The target was ATP synthase subunit delta from Bacteroidota.

Target sequence: MLNPRVASRYAKSLLDLAAEKGQLEPVHADMLYLQQLIKGSRDFLGLLRSPVIKADTKIKAINAVTAGKVSPITTVFIELMTSKAREAVLPEIITSFIQQYKEHKGIQTVKLTTAVPVSDALKNEIIAQVKKTGGFDKLELEETVDPNIIGGFVLQAGDKLIDASIAYDLKNISRQFENNDFIYKVR

Starting binder sequence: DEEEEEEEEELLVERARRAFRRLLELRDSGNPEAYRAFLRQVEREGEEEQRLEEAEEEEEEEEEEE

Modelled complex:
């Protein structure tokens, strides 16, 4: 099952309950830890996705790997998902949780594509201008280098593409009014 | 049909949310036997749900034969 809506709903359940229990920050740290563990360990990802390992054995293995590294609420969530045979969706749940956490905290992710690597000083200036122009309180920058772009740089906030390497085109305004919760307010 | 599938998914997620809250209550109460018993109950219910889903999928495939 790779339905993004299912993963998003499980992630929302975890986020809501963690916030209710005053445990949102520890659980968020656990999700970051687990995300790195999944990225760095093919064996752990394989454990999550194995169709032949029984739930109680998976729970024991996951708990042994994560012992002392995650909060009890995260441990309970993983045990629940594994008992319901939904552990294979955990990577997607973790990704969705991290995104929902950013939305919960008002953190906007902005993708910066440049033709060449840029200095940290220039990155900070771009971040400051985007915060000021967009009215964002907190901003996280993801940088990509693509030598094929024309001109200086391209910024994207959410699904919105902002092409600063070319003059602003008012005909693209309609694409900026998607019904998501946040749209970078280039206008 | 998509609306009915979405409603079924929402009900399953809501059942999982209630089970999550119950497990946390049992853990907090310091009753590990009750916690493990409830977790085994969740596992048994999940296995039954999976068997029923597999049976329904096989029936749908046979009915969709051309």
């Amino acid at each position: 099952m790779l339905n993004p809506r299912v993963a998003s709903r499980y992630a929302k359940s975890l986020l809501d309950l963690a916030a209710e229990k005053g445990q949102l920050e520890p659980v968020h740290a656990d999700m970051l830890y687990l995300q790195q563990l999944i990225k760095g360990s093919r064996d752990f990802l394989g454990l999550l996705r194995s169709p032949v390992i029984k739930a109680d054995t998976k729970i024991k293995a996951i708990n042994a790997v994560t012992a002392g590294k995650v909060s009890p609420i995260t441990t309970v969530f993983i045990e629940l998902m594994t008992s319901k045979a939904r552990e294979a969706v955990l990577p997607e749940i973790i990704t969705s949780f991290i995104q929902q956490y950013k939305e919960h905290k008002g953190i906007q992710t902005v993708k910066l594509t440049t033709a060449v690597p840029v200095s940290d000083a220039l990155k900070n200036e771009i971040i400051a201008q985007v915060k000021k122009t967009g009215g964002f309180d907190k901003l996280e920058l993801e940088e990509t280098v693509d030598p094929n772009i024309i001109g200086g740089f391209v910024l994207q906030a959410g699904d919105k593409l902002i092409d600063a390497s070319i003059a602003y085109d008012l005909k693209n305004i309609s694409r900026q009014f998607e019904n998501n919760d946040f749209i970078y307010k280039v206008r | 049909d998509e609306e009915e599938e979405e409603e079924e998914e929402e009900l399953l997620v809501e059942r999982a949310r209630r089970a999550f809250r119950r497990l946390l209550e049992l853990r907090d109460s310091g009753n590990p036997e009750a916690y493990r018993a409830f977790l085994r109950q969740v596992e048994r219910e999940g296995e039954e749900e999976q068997r029923l889903e597999e049976a329904e999928e096989e029936e749908e495939e046979e009915e969709e034969e051309e």

All structures and binding outcomes described here were computed, and none was measured.

Round 1 made the swap Glu9Ala in the binder's first helix. Predicted binding was equivalent to that of the starting design, which remained the incumbent, the best design so far. Glu9 had formed a salt bridge with target Arg9, hydrogen-bonded to Asn3 and rested against Val6. Alanine only grazed Val6, which suggested that those polar contacts were dispensable.

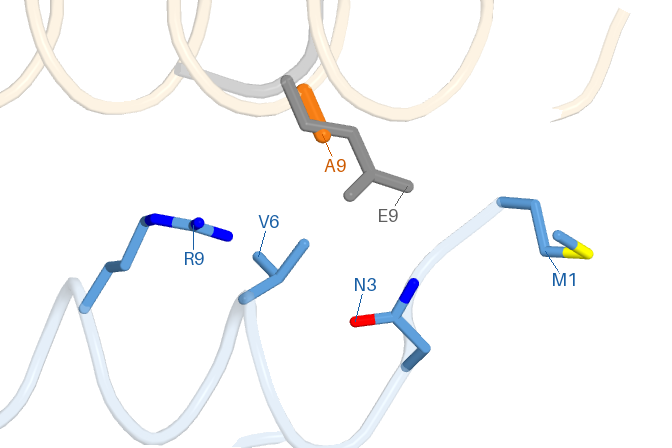
Glu9Ala near target Asn3, Val6 and Arg9, with the old side chain in gray, the new one in orange and target residues in blue. In every panel, a dashed line is a polar contact in that particular model; the text counts only contacts that most of the models share.

With Leu39Lys in the binder's second helix, the modelled complex of round 2 seemed more loosely bound. Leucine had lain against target Glu79 and Ser83. Lysine replaced that packing with a salt bridge to Glu79, and binder Tyr35 lost contact with target Val76. The charge pair apparently did not repay the lost packing, and Leu39 stayed.

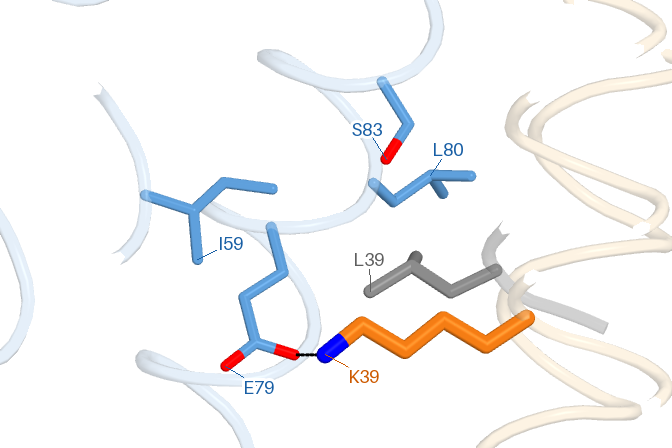
Leu39Lys beside target Ile59, Glu79, Leu80 and Ser83.

Round 3 tested Asp1Ser at the binder's amino terminus, and the prediction was a gain of affinity. Neither residue made a lasting contact with the target, so the contacts did not explain the gain. The Ser1 variant became the incumbent.

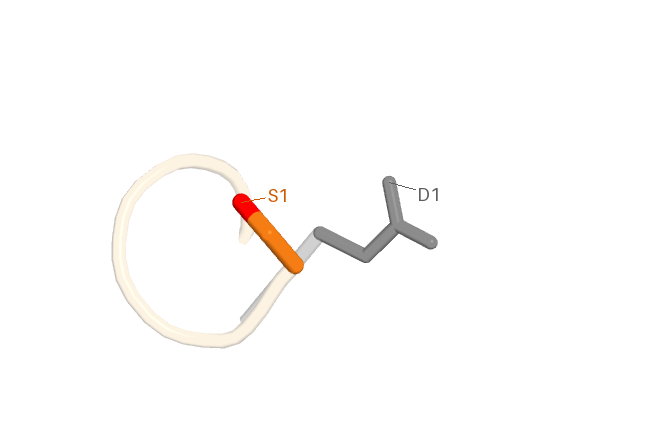
Asp1Ser, with no target residue near enough to be shown.

The Arg27Glu variant of round 4 was predicted to bind about as well as the incumbent and was set aside. In the first helix, arginine had leaned on target Pro72, whereas glutamate leaned on Val76. Binder Glu9 also gained a salt bridge to target Arg5. The sign of the charge at position 27 appeared to matter little.

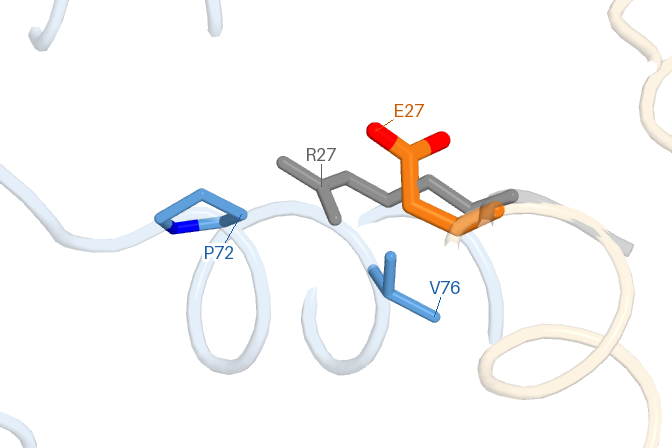
Arg27Glu beside target Pro72 and Val76.

With Phe20Tyr in round 5, the modelled complex seemed just as tightly bound. Phe20 projected from the first helix into a hydrophobic patch formed by target Leu14, Leu17, Ile73, Val76, Phe77 and Leu80. Tyrosine preserved most of this packing and hydrogen-bonded to the backbone of Ile73, while binder Glu9 again paired with target Arg5. The site seemed to accommodate a hydroxyl without rewarding it, and Phe20 was retained.

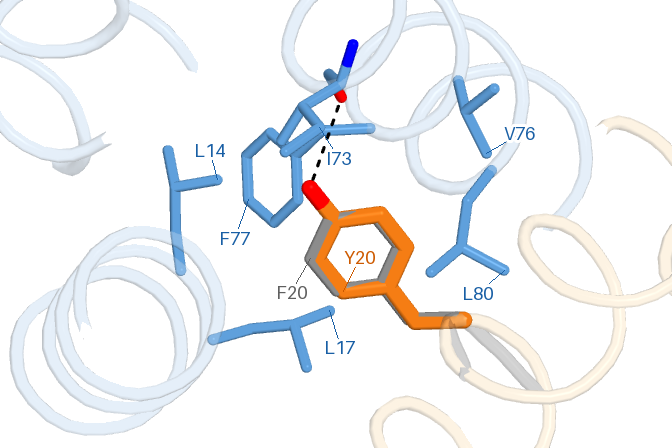
Phe20Tyr among target Leu14, Leu17, Ile73, Val76, Phe77 and Leu80.

For Glu6Tyr, early in the first helix, round 6 predicted essentially no change in affinity. A salt bridge with target Arg9 gave way to packing against the same residue. Arginine can partner either a carboxylate or an aromatic ring, so one interaction may have offset the other. The incumbent stood.

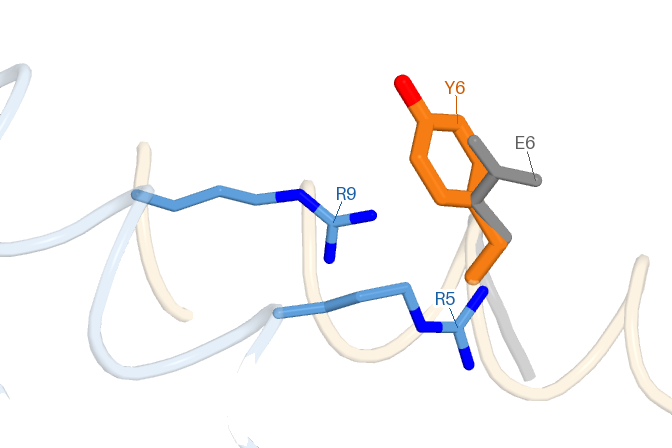
Glu6Tyr beside target Arg5 and Arg9.

Round 7 compared the first-helix swap Arg21Tyr with the incumbent, and its predicted binding was judged equivalent. Arginine had formed a salt bridge with target Glu20. Tyrosine hydrogen-bonded to that glutamate and lay against both it and Leu17, and the bridge from binder Glu9 to target Arg5 appeared again. The exchange looked even and was not carried forward.

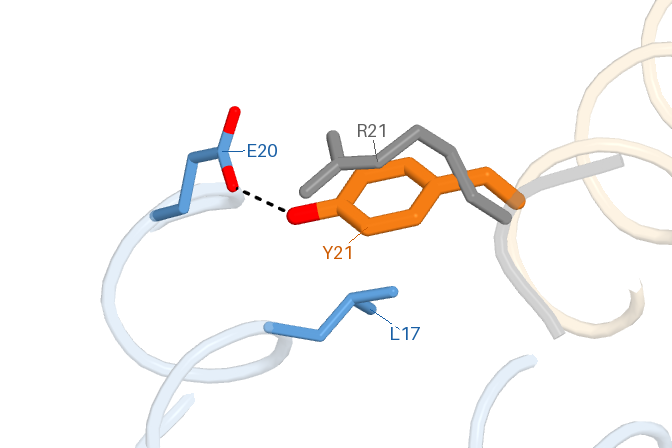
Arg21Tyr beside target Leu17 and Glu20.

With Val13Tyr in round 8, the modelled complex seemed more tightly bound. From the first helix, valine had touched target Arg9 and Tyr10. The longer tyrosine ran along Arg9, Lys12, Ser13 and Asp16 of the target and hydrogen-bonded to Asp16. A ring covering more of the target helix, with a polar partner at its tip, plausibly accounted for the gain.

Nearby contacts shifted too. Binder Leu12 took over from Glu9 against target Val6, while Glu9 settled against target Arg9 and bridged to Arg5. Binder Glu10 and Ala16 lost their packing with target Arg9 and Lys84, respectively. Tyr13 joined Ser1 in the incumbent.

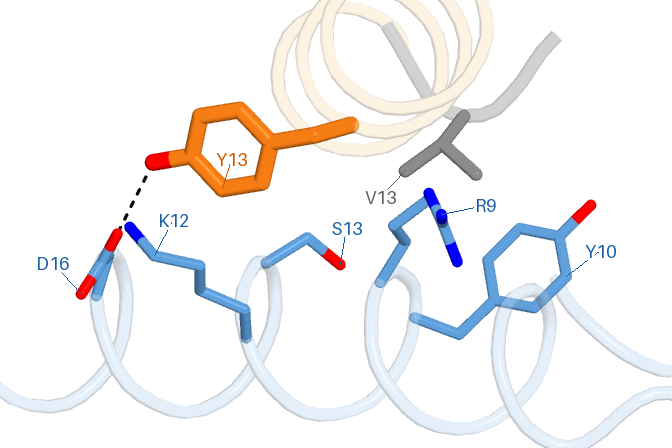
Val13Tyr alongside target Arg9, Tyr10, Lys12, Ser13 and Asp16.

Round 9 introduced Glu60Asp, and computed affinity stayed about level. This position, late in the second helix, had no persistent contact with the target before or after the side chain was shortened. Glu60 was kept.

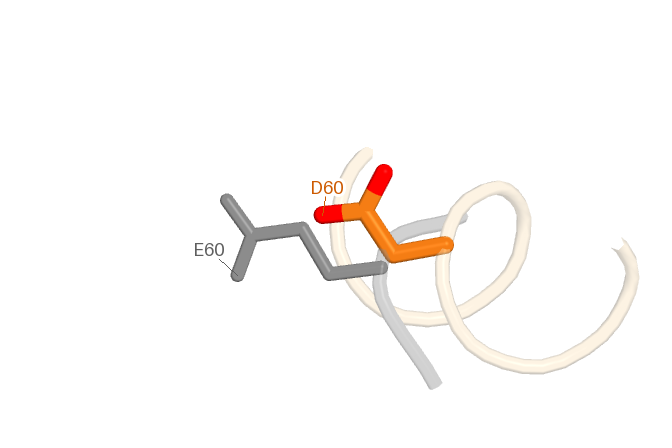
Glu60Asp, with the old binder overlaid on the new pose and no target residue close enough to draw.

The Tyr13His variant of round 10 was predicted to bind worse than the incumbent. Histidine still touched target Arg9 and hydrogen-bonded to Ser13, but no longer reached Lys12 or Asp16. Binder Leu12 also came away from target Val6 and Tyr10, and binder Arg17 lost its salt bridge to target Glu20. Together with the valine comparison, this suggested that tyrosine's reach mattered, and Tyr13 stayed.

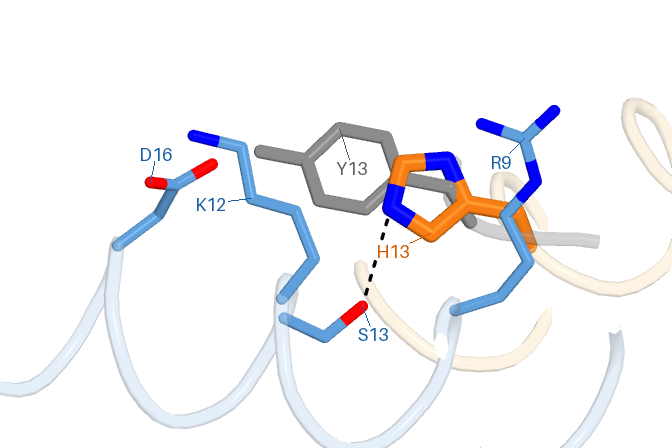
Tyr13His alongside target Arg9, Lys12, Ser13 and Asp16.

With Arg17Lys, Leu23Phe and Val42His together in round 11, the modelled complex seemed far more loosely bound. In the first helix, Arg17 had bridged to target Asp16 and Glu20 and touched Leu17, whereas lysine kept the Glu20 bridge and touched Ser13. Binder Phe23 met target Val76 and Leu80, as leucine had. In the second helix, His42 kept valine's contacts with target Leu80 and Lys84 but lost Ser83.

Binder Tyr35 also lost its packing against target Val76 and Glu79, which binder Arg27 now engaged. Bulkier residues may have disturbed the seating of the two helices, but no single swap could be blamed. All three were dropped.

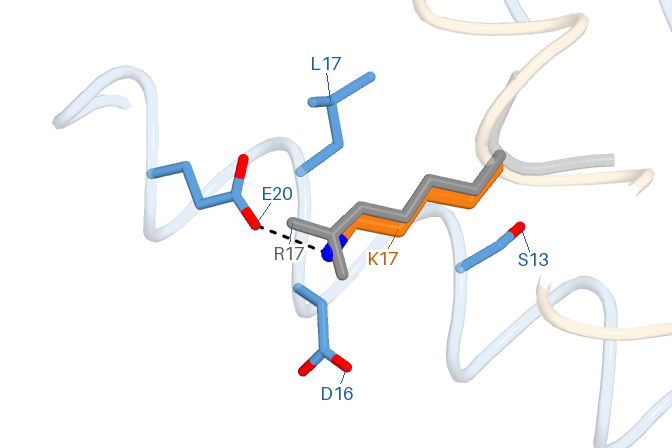
Arg17Lys near target Ser13, Asp16, Leu17 and Glu20.

For Arg17Tyr in round 12, the predicted outcome was no appreciable change in affinity. The salt bridges to target Asp16 and Glu20 were replaced by ring packing against Asp16 and Leu17 and a hydrogen bond to Glu20. These seemed comparable ways of covering the same surface, and the incumbent was unchanged.

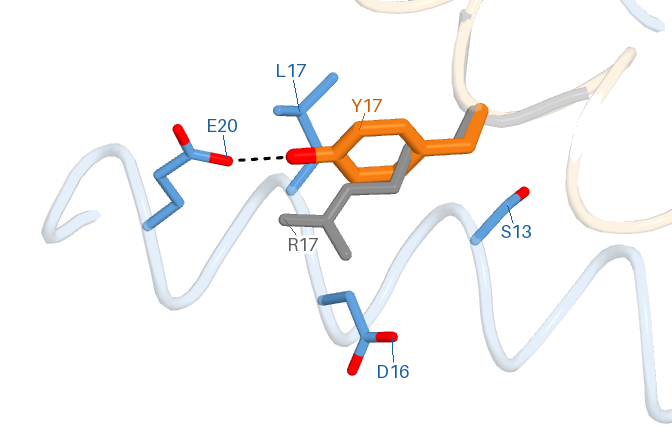
Arg17Tyr near target Ser13, Asp16, Leu17 and Glu20.

Round 13 set Glu25Asp against the incumbent, and its computed binding was judged equivalent. The first-helix glutamate had lacked a regular partner on the target, whereas aspartate formed a salt bridge with target Lys21. Charge pairs at an interface's edge compete with water, which may explain the lack of benefit. The swap was not kept.

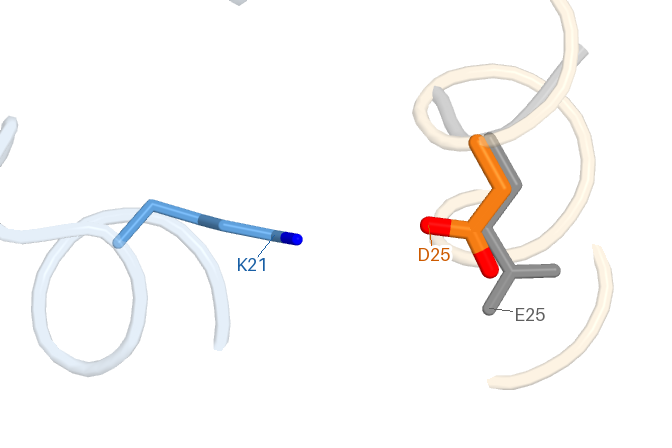
Glu25Asp beside target Lys21.

With Glu43Gln in round 14, the modelled complex seemed about as tightly bound as before. Both side chains merely brushed target Ala55 and Ser83 from the second helix, although the variant also lost the bridge between binder Arg17 and target Glu20. Charge at position 43 appeared unimportant, and Glu43 remained.

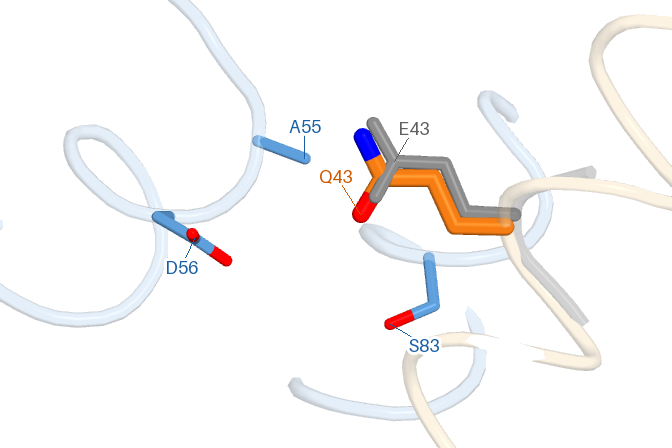
Glu43Gln near target Ala55, Asp56 and Ser83.

Round 15 combined Arg17Tyr, Gly46Ala and Glu49Asp, for a predicted gain of affinity. Tyr17 traded arginine's salt bridges for packing along target Asp16, Leu17 and Glu20, with a hydrogen bond to Glu20. In the second helix, Ala46 reached target Lys84 where glycine had made no stable contact, while position 49 engaged the target with neither side chain.

Because Arg17Tyr alone had been neutral, the gain probably required at least one of the other swaps. Ala46 was a plausible contributor, since alanine added a contact and generally favors a helix more than glycine does, but it was not tested alone. All three swaps entered the incumbent.

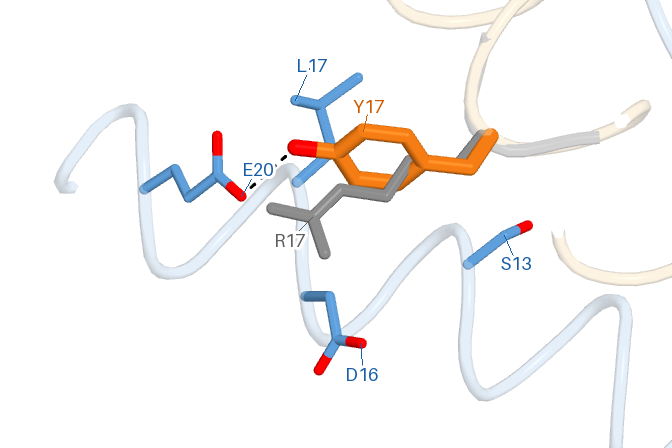
Arg17Tyr in the combined variant, near target Ser13, Asp16, Leu17 and Glu20.

The round 16 variant carried Glu9Ala, Glu43Gln and Glu56Leu, and its predicted binding roughly matched the incumbent's. Ala9 still touched target Arg9 but gave up the salt bridges to Arg5 and Arg9. Gln43 skimmed target Ala55, Asp56 and Ser83, and binder position 56, in the second helix, still had no steady partner. Elsewhere, binder Arg27 met target Pro72, and binder Arg40 bridged to target Asp56. These changes may have been small or may have cancelled, and none of the swaps was adopted.

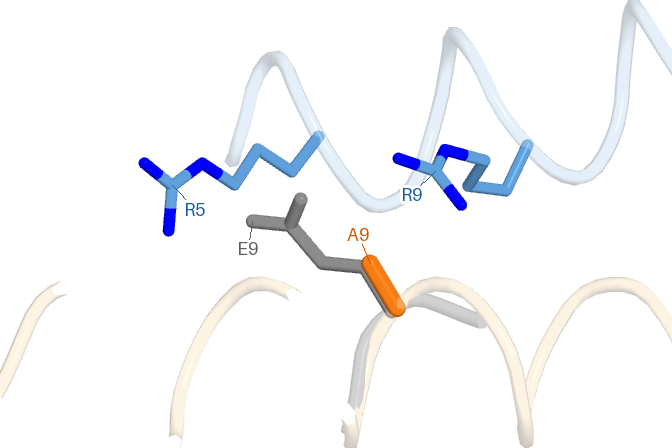
Glu9Ala beside target Arg5 and Arg9.

With Tyr17Trp, Phe20His and Leu39Phe in round 17, the complex was predicted to be far more loosely bound. In the incumbent, Tyr17 had covered target Asp16, Leu17 and Glu20, Phe20 had occupied the hydrophobic patch, and Leu39 had touched target Glu79. The variant could not be placed reliably on the target, so its contacts were unknown. A polar histidine in the hydrophobic patch was a reasonable suspect, but either enlarged side chain could also have interfered. The incumbent was retained.

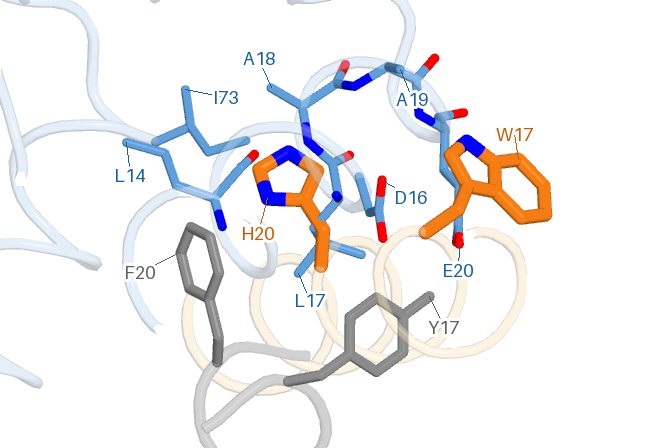
Phe20His and Tyr17Trp overlaid on the earlier design's pose, near target Leu14, Asp16, Leu17, Glu20 and Ile73.

The best design overall came from round 15 and carried Asp1Ser, Val13Tyr, Arg17Tyr, Gly46Ala and Glu49Asp. Its interface was modelled with confidence, and it was predicted to bind far better than the starting design.

Final binder sequence: SEEEEEEEEELLYERAYRAFRRLLELRDSGNPEAYRAFLRQVEREAEEDQRLEEAEEEEEEEEEEE

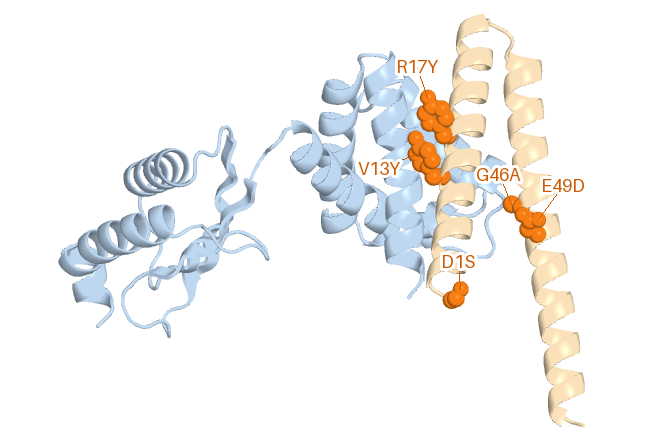
The whole final complex, with the target in pale blue, the binder in pale orange and side chains that differ from the start as orange spheres.

The predictions favored a binder with a hydrophobic center: phenylalanine, or equally tyrosine, at position 20, with Leu23 and Leu24 helping to cover the target surface around Leu17, Ile73, Val76 and Leu80. Beside this center, they favored tyrosine at binder position 13, long enough to hydrogen-bond to target Asp16, and accepted arginine or tyrosine at positions 17 and 21, facing target Glu20. On the second helix, uncharged Tyr35, Leu39, Val42 and Ala46 lined the target from Val76 to Lys84. Binder glutamates complemented target Arg5 and Arg9, although those tested could be replaced individually, and Ser1 was preferred for reasons the contacts did not reveal.

The predictions argued against the shorter valine or histidine at binder position 13 and lysine at 39. They also disfavored Lys17 with Phe23 and His42, and Trp17 with His20 and Phe39, though only as combinations. On the whole, they favored preserving and extending close packing along the target's helices over adding isolated salt bridges.